The target was a bacterial peptide deformylase, with this sequence: MAILPVLVYPDPELKKVSEPVDFNEDLSEVLKDLLETMYDAPGCVGLAAPQCGIHKRILIVDASRNPKVESKYGLMIIINPIIEYSEGEVLAREGCLSLPDLTANVKRAQKIRARFWNENGEEREIEVSDFEARVVLHELDHLDGILFLDRVSSLKTDVFRRKQYMKKEDKAKDKPAVPQTNAPETAGS

The starting design was a 66-residue minibinder built around three helices: QEIETFEEQLELYMKMFGKDNEKKFYKVFDPIFQEYYEALENGDEERLRELDQEFDDELSDFYKSF

This is the structural model for those sequences.
């Protein structure tokens, strides 16, 4: 049993691009440890291997841990993913174990089709939308060394303090930016 | 009506960039803040808009330097 340390920004290991998995290698211990790490974190709905210093193209998602959404697939172990199709755009709030003090409003595709291999080396194709799609895309970005800070339209207006871990863990929703008070062209007073 | 203070926004930036980078942050951004306050006092709306964009751009560049 191993709860892996989760790397925290600005650790440069988070910016590395992960390598494809070769299915000749035994992944059972890595997958077991990643699953234990995700489920140990309260309300965590996804985890990518590079967040634990394992630079392989492996991510896990369980959107059913968010009680406010219907999860089409529940727990997914996603290896060597390729996004084949995406459509739409949704702005919503994201958090990340690797950015424990921050949340941000991030635009992502509303619906995606993804192809990948599961824990048994079997090829799968899925379609997911809204929150479940957002989680997949968030974790996929980690495989390319991309954090949600890289995705915001403005670091000034779209990034926020994480108020409390337990209160904010499942709140990825559309929110307007707060008024600018330090350099606003259009602010009244 | 809720308005974030300058101090609250600075605290956010320190979380975003790390407390150890505070001195570097102010070295980069204090000139922009000074020009902003001068433009505000002079009512120079065009300069304020330029400085807002410069601040946005510099935040992005500062983040990418890590």
């Amino acid at each position: 049993m191993a709860i892996l340390p989760v790397l925290v920004y600005p650790d440069p290991e988070l910016k590395k691009v992960s390598e494809p998995v070769d299915f000749n290698e035994d992944l059972s211990e890595v997958l077991k440890d990643l699953l234990e790490t995700m489920y140990d974190a309260p309300g965590c709905v996804g985890l990518a291997a590079p967040q634990c210093g394992i630079h392989k193209r492996i991510l896990i998602v369980d959107a059913s841990r968010n009680p406010k959404v219907e999860s089409k697939y529940g727990l997914m172990i996603i290896i060597n993913p390729i996004i084949e199709y995406s459509e739409g755009e949704v702005l919503a709030r994201e958090g990340c174990l690797s950015l424990p003090d921050l949340t941000a409003n991030v635009k992502r595709a509303q619906k995606i089709r993804a192809r990948f291999w599961n824990e048994n080396g079997e090829e799968r194709e899925i379609e997911v939308s809204d929150f479940e799609a957002r989680v997949v895309l968030h974790e996929l970005d980690h495989l390319d060394g991309i954090l949600f800070l890289d995705r915001v339209s403005s670091l000034k207006t779209d990034v926020f303090r994480r108020k409390q871990y337990m209160k904010k863990e499942d709140k990825a929703k559309d929110k307007p930016a707060v008024p600018q008070t330090n350099a606003p062209e259009t602010a009244g007073s | 009506q809720e308005i974030e203070t300058f101090e609250e926004q600075l605290e956010l930036y320190m979380k975003m960039f790390g407390k150890d980078n505070e001195k570097k942050f102010y070295k980069v951004f204090d000139p922009i803040f000074q020009e902003y306050y001068e433009a505000l006092e002079n009512g120079d709306e065009e300069r304020l808009r330029e400085l807002d964009q410069e601040f946005d751009d510099e935040l992005s560049d500062f983040y990418k330097s890590f």

The site in question brought together distant parts of the target chain: a stretch around Y9, the neighbours D101 and L102, and a run of helix, loop and strand from L147 to R161. Its surface mixed hydrophobic side chains with charged ones. Nothing here was measured in a laboratory, and every structure and outcome is a prediction. Each mutant was made from the best design so far, the incumbent, and compared with it. The first incumbent was the starting design, which could not be placed on the target with any confidence.

The first mutant changed R to N at position 49, in the binder's third helix, and predicted binding was essentially unchanged. A long, positive side chain became a short, neutral one, but neither version had a trustworthy pose in which to read contacts. R49 stayed.

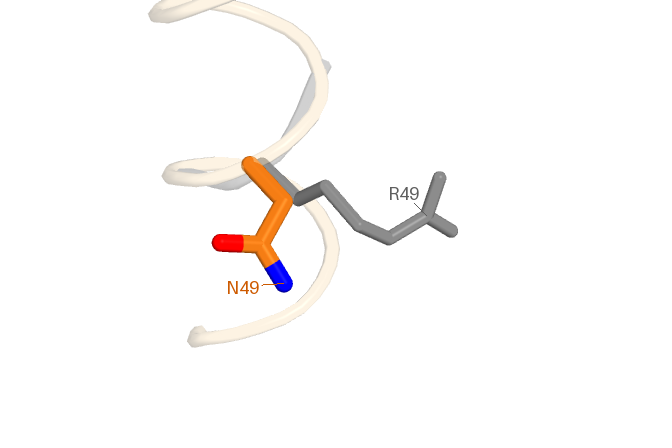
R to N at position 49, with the old binder laid onto the new pose and no target residue close enough to draw; close-ups show the old side chain in gray, the new one in orange and target residues in blue. In every panel, a dashed line is a polar contact in that particular model; the text goes by what most predictions agree on, which may be fewer bonds.

Two replacements came together in the first helix, E to K at position 8 and K to Q at position 15. The mutant ranked about level with the incumbent. Reversing one charge and removing another left the placement as uncertain as before, and neither replacement was kept.

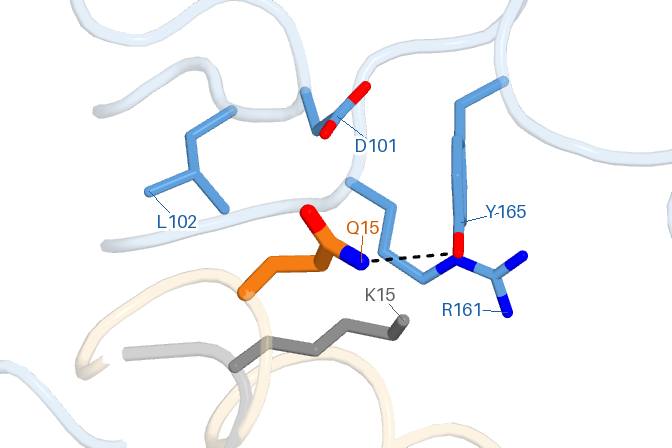
K to Q at position 15, with target residues D101, L102, R161 and Y165.

With Q to N at position 9, also in the first helix, computed binding held steady. The side chain kept its amide and lost one carbon of reach. The binder still had no settled place on the target, so Q9 remained.

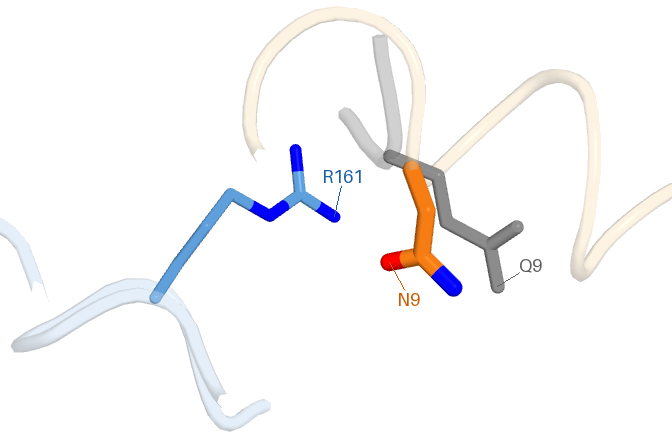
Q to N at position 9, with the old binder laid onto the new pose and target residue R161 drawn.

Further along that helix, L to W at position 12 made the modelled interaction weaker. Tryptophan is much larger and more rigid than leucine and may have been harder to accommodate, though without a dependable pose for either design that was only a guess. L12 was retained.

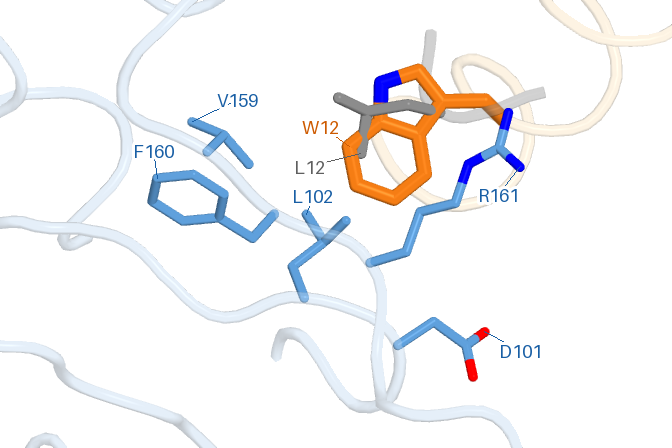
L to W at position 12, with target residues D101, L102, V159, F160 and R161.

Position 49 was then changed from R to H, and the ranking hardly moved. Histidine's ring did no more to settle the binder than asparagine had, suggesting that this position was not what held the design back. The incumbent stood.

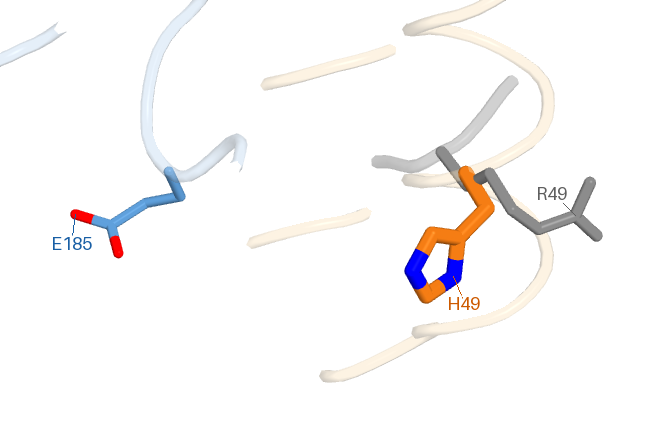
R to H at position 49, with target residue E185.

Near the end of the third helix, Y to K at position 63 reduced predicted binding. A broad aromatic ring gave way to a flexible, charged chain, which plausibly cost some packing surface. Both poses were too uncertain to confirm this, and the tyrosine stayed.

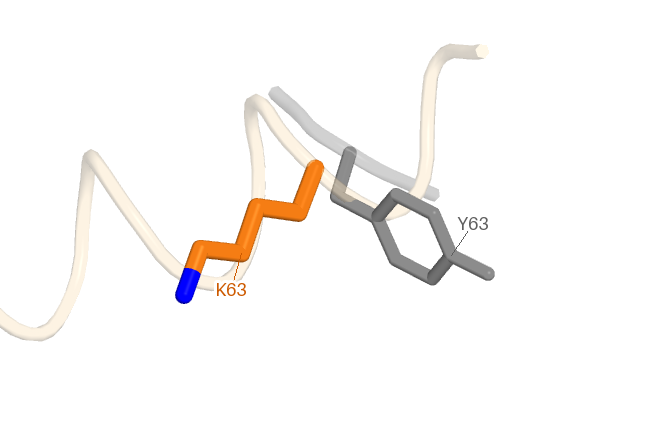
Y to K at position 63, with the old binder laid onto the new pose and no target residue within drawing range.

E to D at position 45, early in the third helix, made no real difference to computed binding. The negative charge survived on a shorter side chain, the pose remained unresolved, and the replacement was dropped.

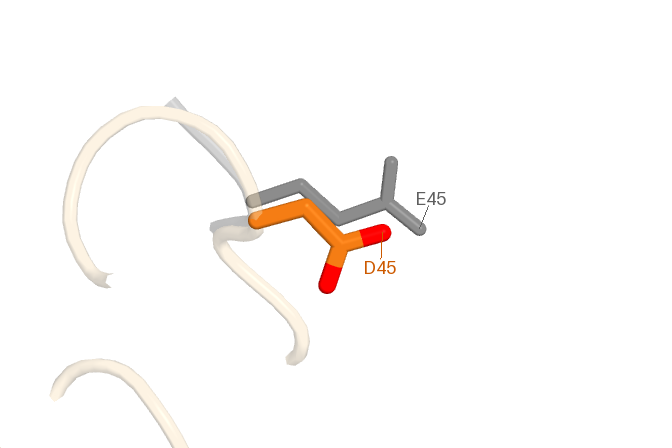
E to D at position 45, with the old binder laid onto the new pose and no target residue near enough to show.

Back in the first helix, M to V at position 16 improved predicted binding. The binder now adopted a credible pose, with V16 resting against the target's Y9 and L102. Methionine is long and flexible, whereas valine is compact and branches close to the backbone. The shorter group may have let the helix sit snugly against this hydrophobic patch, although there was no reliable methionine pose for comparison. This mutant became the incumbent.

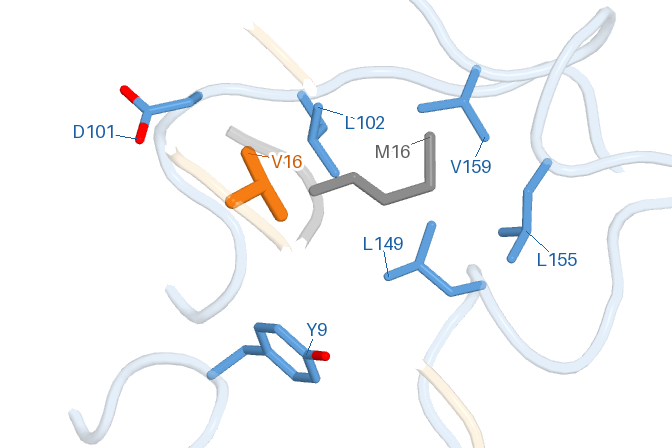
M to V at position 16, with target residues Y9, D101, L102, L149, L155 and V159.

The next mutant combined E to R at position 4, in the binder's opening loop, with F to T at position 17, in the first helix. It ranked far lower. In the incumbent, E4 had no consistent contact, while F17 lay against the target's Y9 and L149. In the mutant, the pose as a whole became unreliable. A small, polar threonine would struggle to cover the surface that a phenyl ring did, and arginine might have been unwelcome near the target's R161. The two effects could not be separated, and both replacements were discarded.

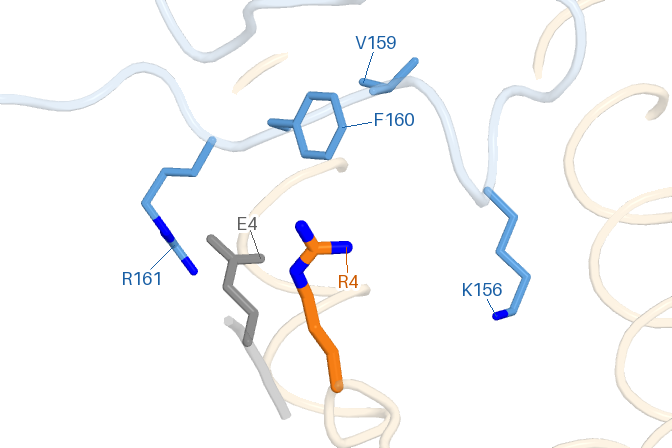
E to R at position 4, with the mutant laid onto the earlier design's pose and target residues K156, V159, F160 and R161 drawn.

Y to F at position 13, in the first helix, made the modelled interaction stronger. The tyrosine had hydrogen-bonded to the target backbone at L155 and K156. Phenylalanine, lacking the hydroxyl, packed against the target's K156 and V159 instead. Burying a polar group means stripping away its water, a cost that hydrogen bonds do not always repay, so a plain ring may have suited this spot better. F13 was carried forward.

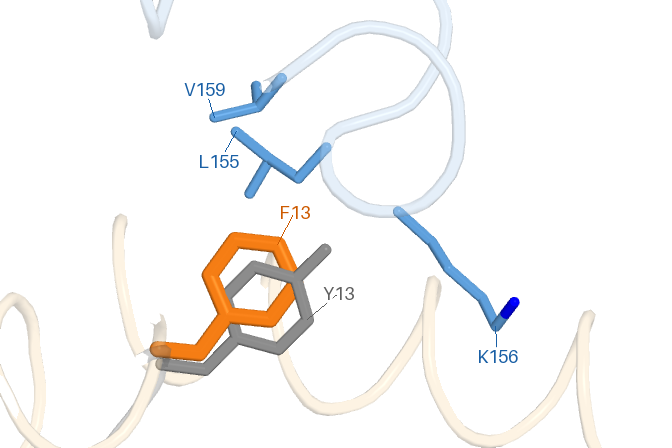
Y to F at position 13, with target residues L155, K156 and V159.

Then came I to K at position 3, in the opening loop, together with N to K at position 42, in the second helix. Computed binding went up. Neither position held a lasting contact with the target before or after, but the binder's E2 gained a salt bridge to the target's K163. The benefit may therefore have been indirect, perhaps through a shift in the loop. Neither lysine could be credited alone, and both joined the incumbent.

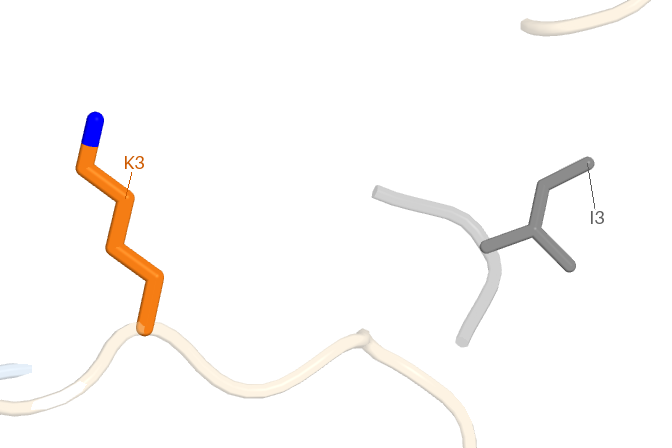
I to K at position 3, with the old binder laid onto the new pose and no target residue close enough to appear.

In the same loop, E to D at position 2 lowered predicted binding. The glutamate's salt bridge to the target's K163 disappeared, and aspartate found no regular partner. The binder's F17 also lost its packing against the target's L155. Since the charge was the same, the likeliest cause was aspartate's shorter reach. E2 stayed.

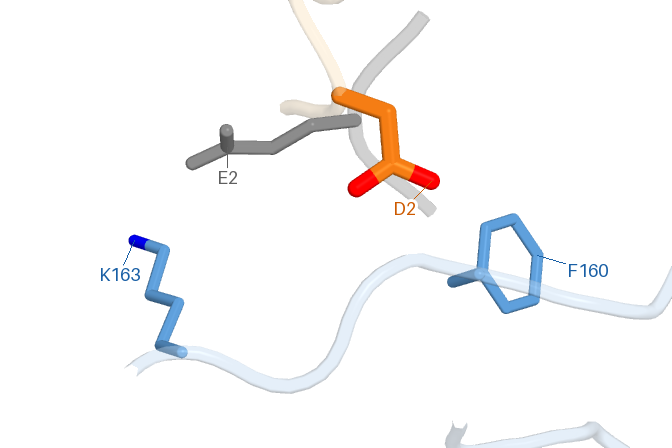
E to D at position 2, with target residues F160 and K163.

Pairing E to L at position 4 with L to M at position 48, in the third helix, made the modelled interaction much weaker. E4 had only grazed the target's R161, and leucine packed against it, while position 48 made no sustained contact in either form. The losses lay elsewhere: the binder's E2 parted from K163, E8 lost its backbone hydrogen bond to R161, and F17 came away from L155. One closer contact seemed poor compensation for that wider loosening, though this mutant alone could not say which replacement was responsible. Neither was kept.

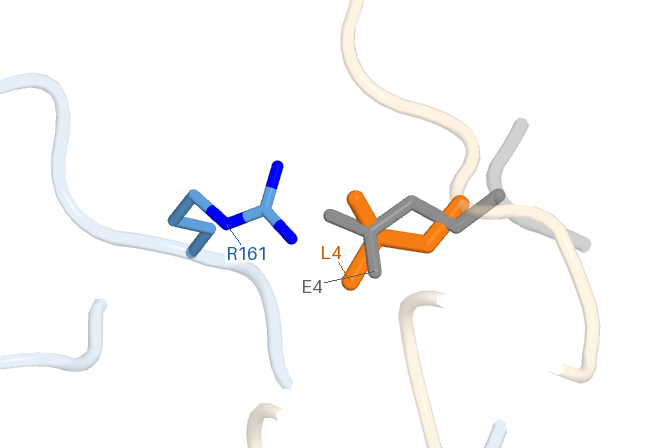
E to L at position 4, with target residue R161.

D to E at position 52, in the third helix, ranked higher than the incumbent. Both acids packed against the target's K156 and formed a salt bridge with it, and the binder's Q9 actually lost a hydrogen bond to that lysine. The contacts thus offered no clear explanation. Glutamate's extra carbon may have eased the geometry of the ion pair, and it generally suits helices better than aspartate does. E52 was adopted.

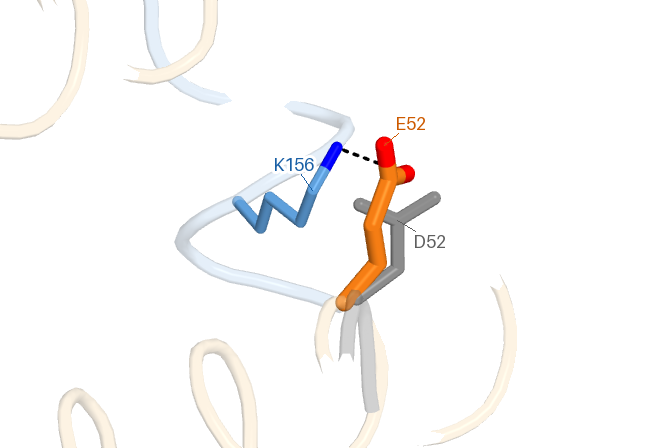
D to E at position 52, with target residue K156.

On its own, E to L at position 4 sent computed binding sharply down. In this incumbent, E4 formed a salt bridge with the target's R161. Leucine could not do so and merely brushed V159, F160 and R161, while the backbone hydrogen bond from the binder's E8 to R161 was lost again. The leucine was therefore enough to cause a large drop without any change at position 48. Every mutant that gave up this glutamate had fared badly, consistent with an acid helping to hold the loop beside R161. E4 remained.

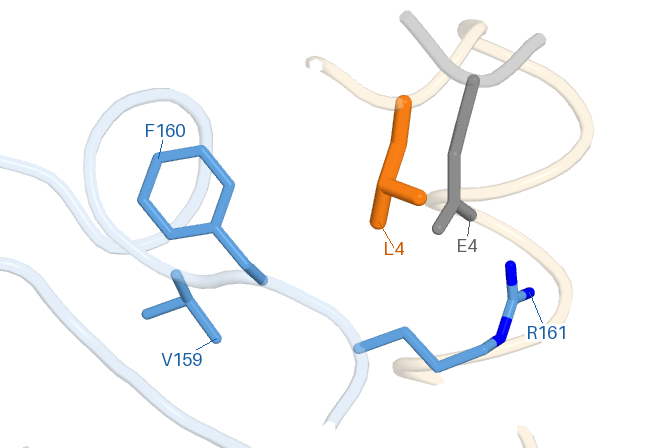
E to L at position 4, with target residues V159, F160 and R161.

L to K at position 40, in the second helix, left predicted binding about where it was. Neither side chain engaged the target in any persistent way, which probably explained why so large a chemical change mattered so little. The incumbent was retained.

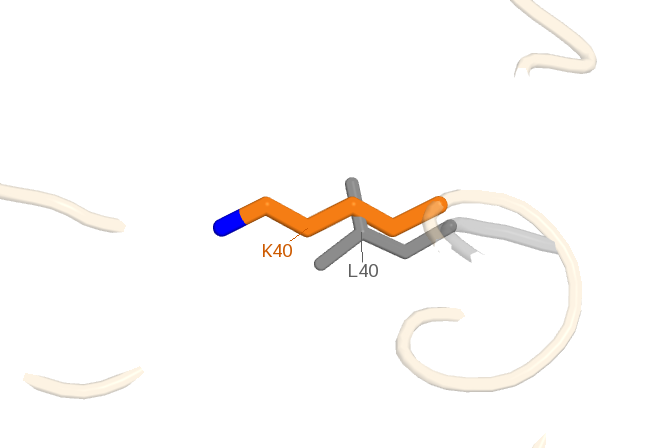
L to K at position 40, with no target residue in range to be drawn.

The best design overall carried I to K at position 3, Y to F at 13, M to V at 16, N to K at 42 and D to E at 52. It ranked far above the starting design and had a confidently predicted interface. Its sequence was: QEKETFEEQLELFMKVFGKDNEKKFYKVFDPIFQEYYEALEKGDEERLRELEQEFDDELSDFYKSF

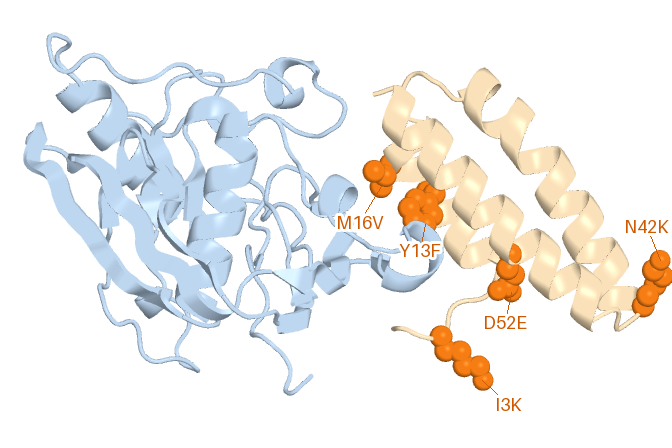
The whole final complex, with the target in pale blue, the binder in pale orange and the side chains that differ from the start as orange spheres.

For this target, the predictions favored a hydrophobic face on the binder's first helix. L12 lay against the target's L102, F160 and R161, F13 against L155 and V159, V16 against Y9 and L102, and F17 against Y9, L149 and L155. Fit appeared to count for more than size, since valine outranked methionine at 16, leucine outranked tryptophan at 12, and phenylalanine outranked tyrosine at 13.

The third helix and tail supplied the other half of the modelled interface. The binder's E52, F55, D56 and L59 gathered around the target's K156, with D56 also hydrogen-bonding to S154 and the nearby backbone. Y63 packed on the target's Y9 and L149 and hydrogen-bonded to D150, while F66 covered Y9, P10, D11 and K15. Of these binder positions, only 52 and 63 were varied, so the rest had the support of the predicted structure alone.

Around the edges, the predictions favored complementary charges with enough reach: glutamate at 4 for the target's R161 and at 52 for K156. Glutamate also beat aspartate at 2, although its bridge to K163 was not among the final contacts. The binder's K15 paired with the target's D101, and E8 and Q9 made hydrogen bonds involving the backbone, to R161 and K156 respectively. The changes to avoid, on this computed evidence, were removing the acid at 4, shortening the one at 2, putting tryptophan at 12 and trading the ring at 63 for lysine, with the loss of the ring at 17 also suspect.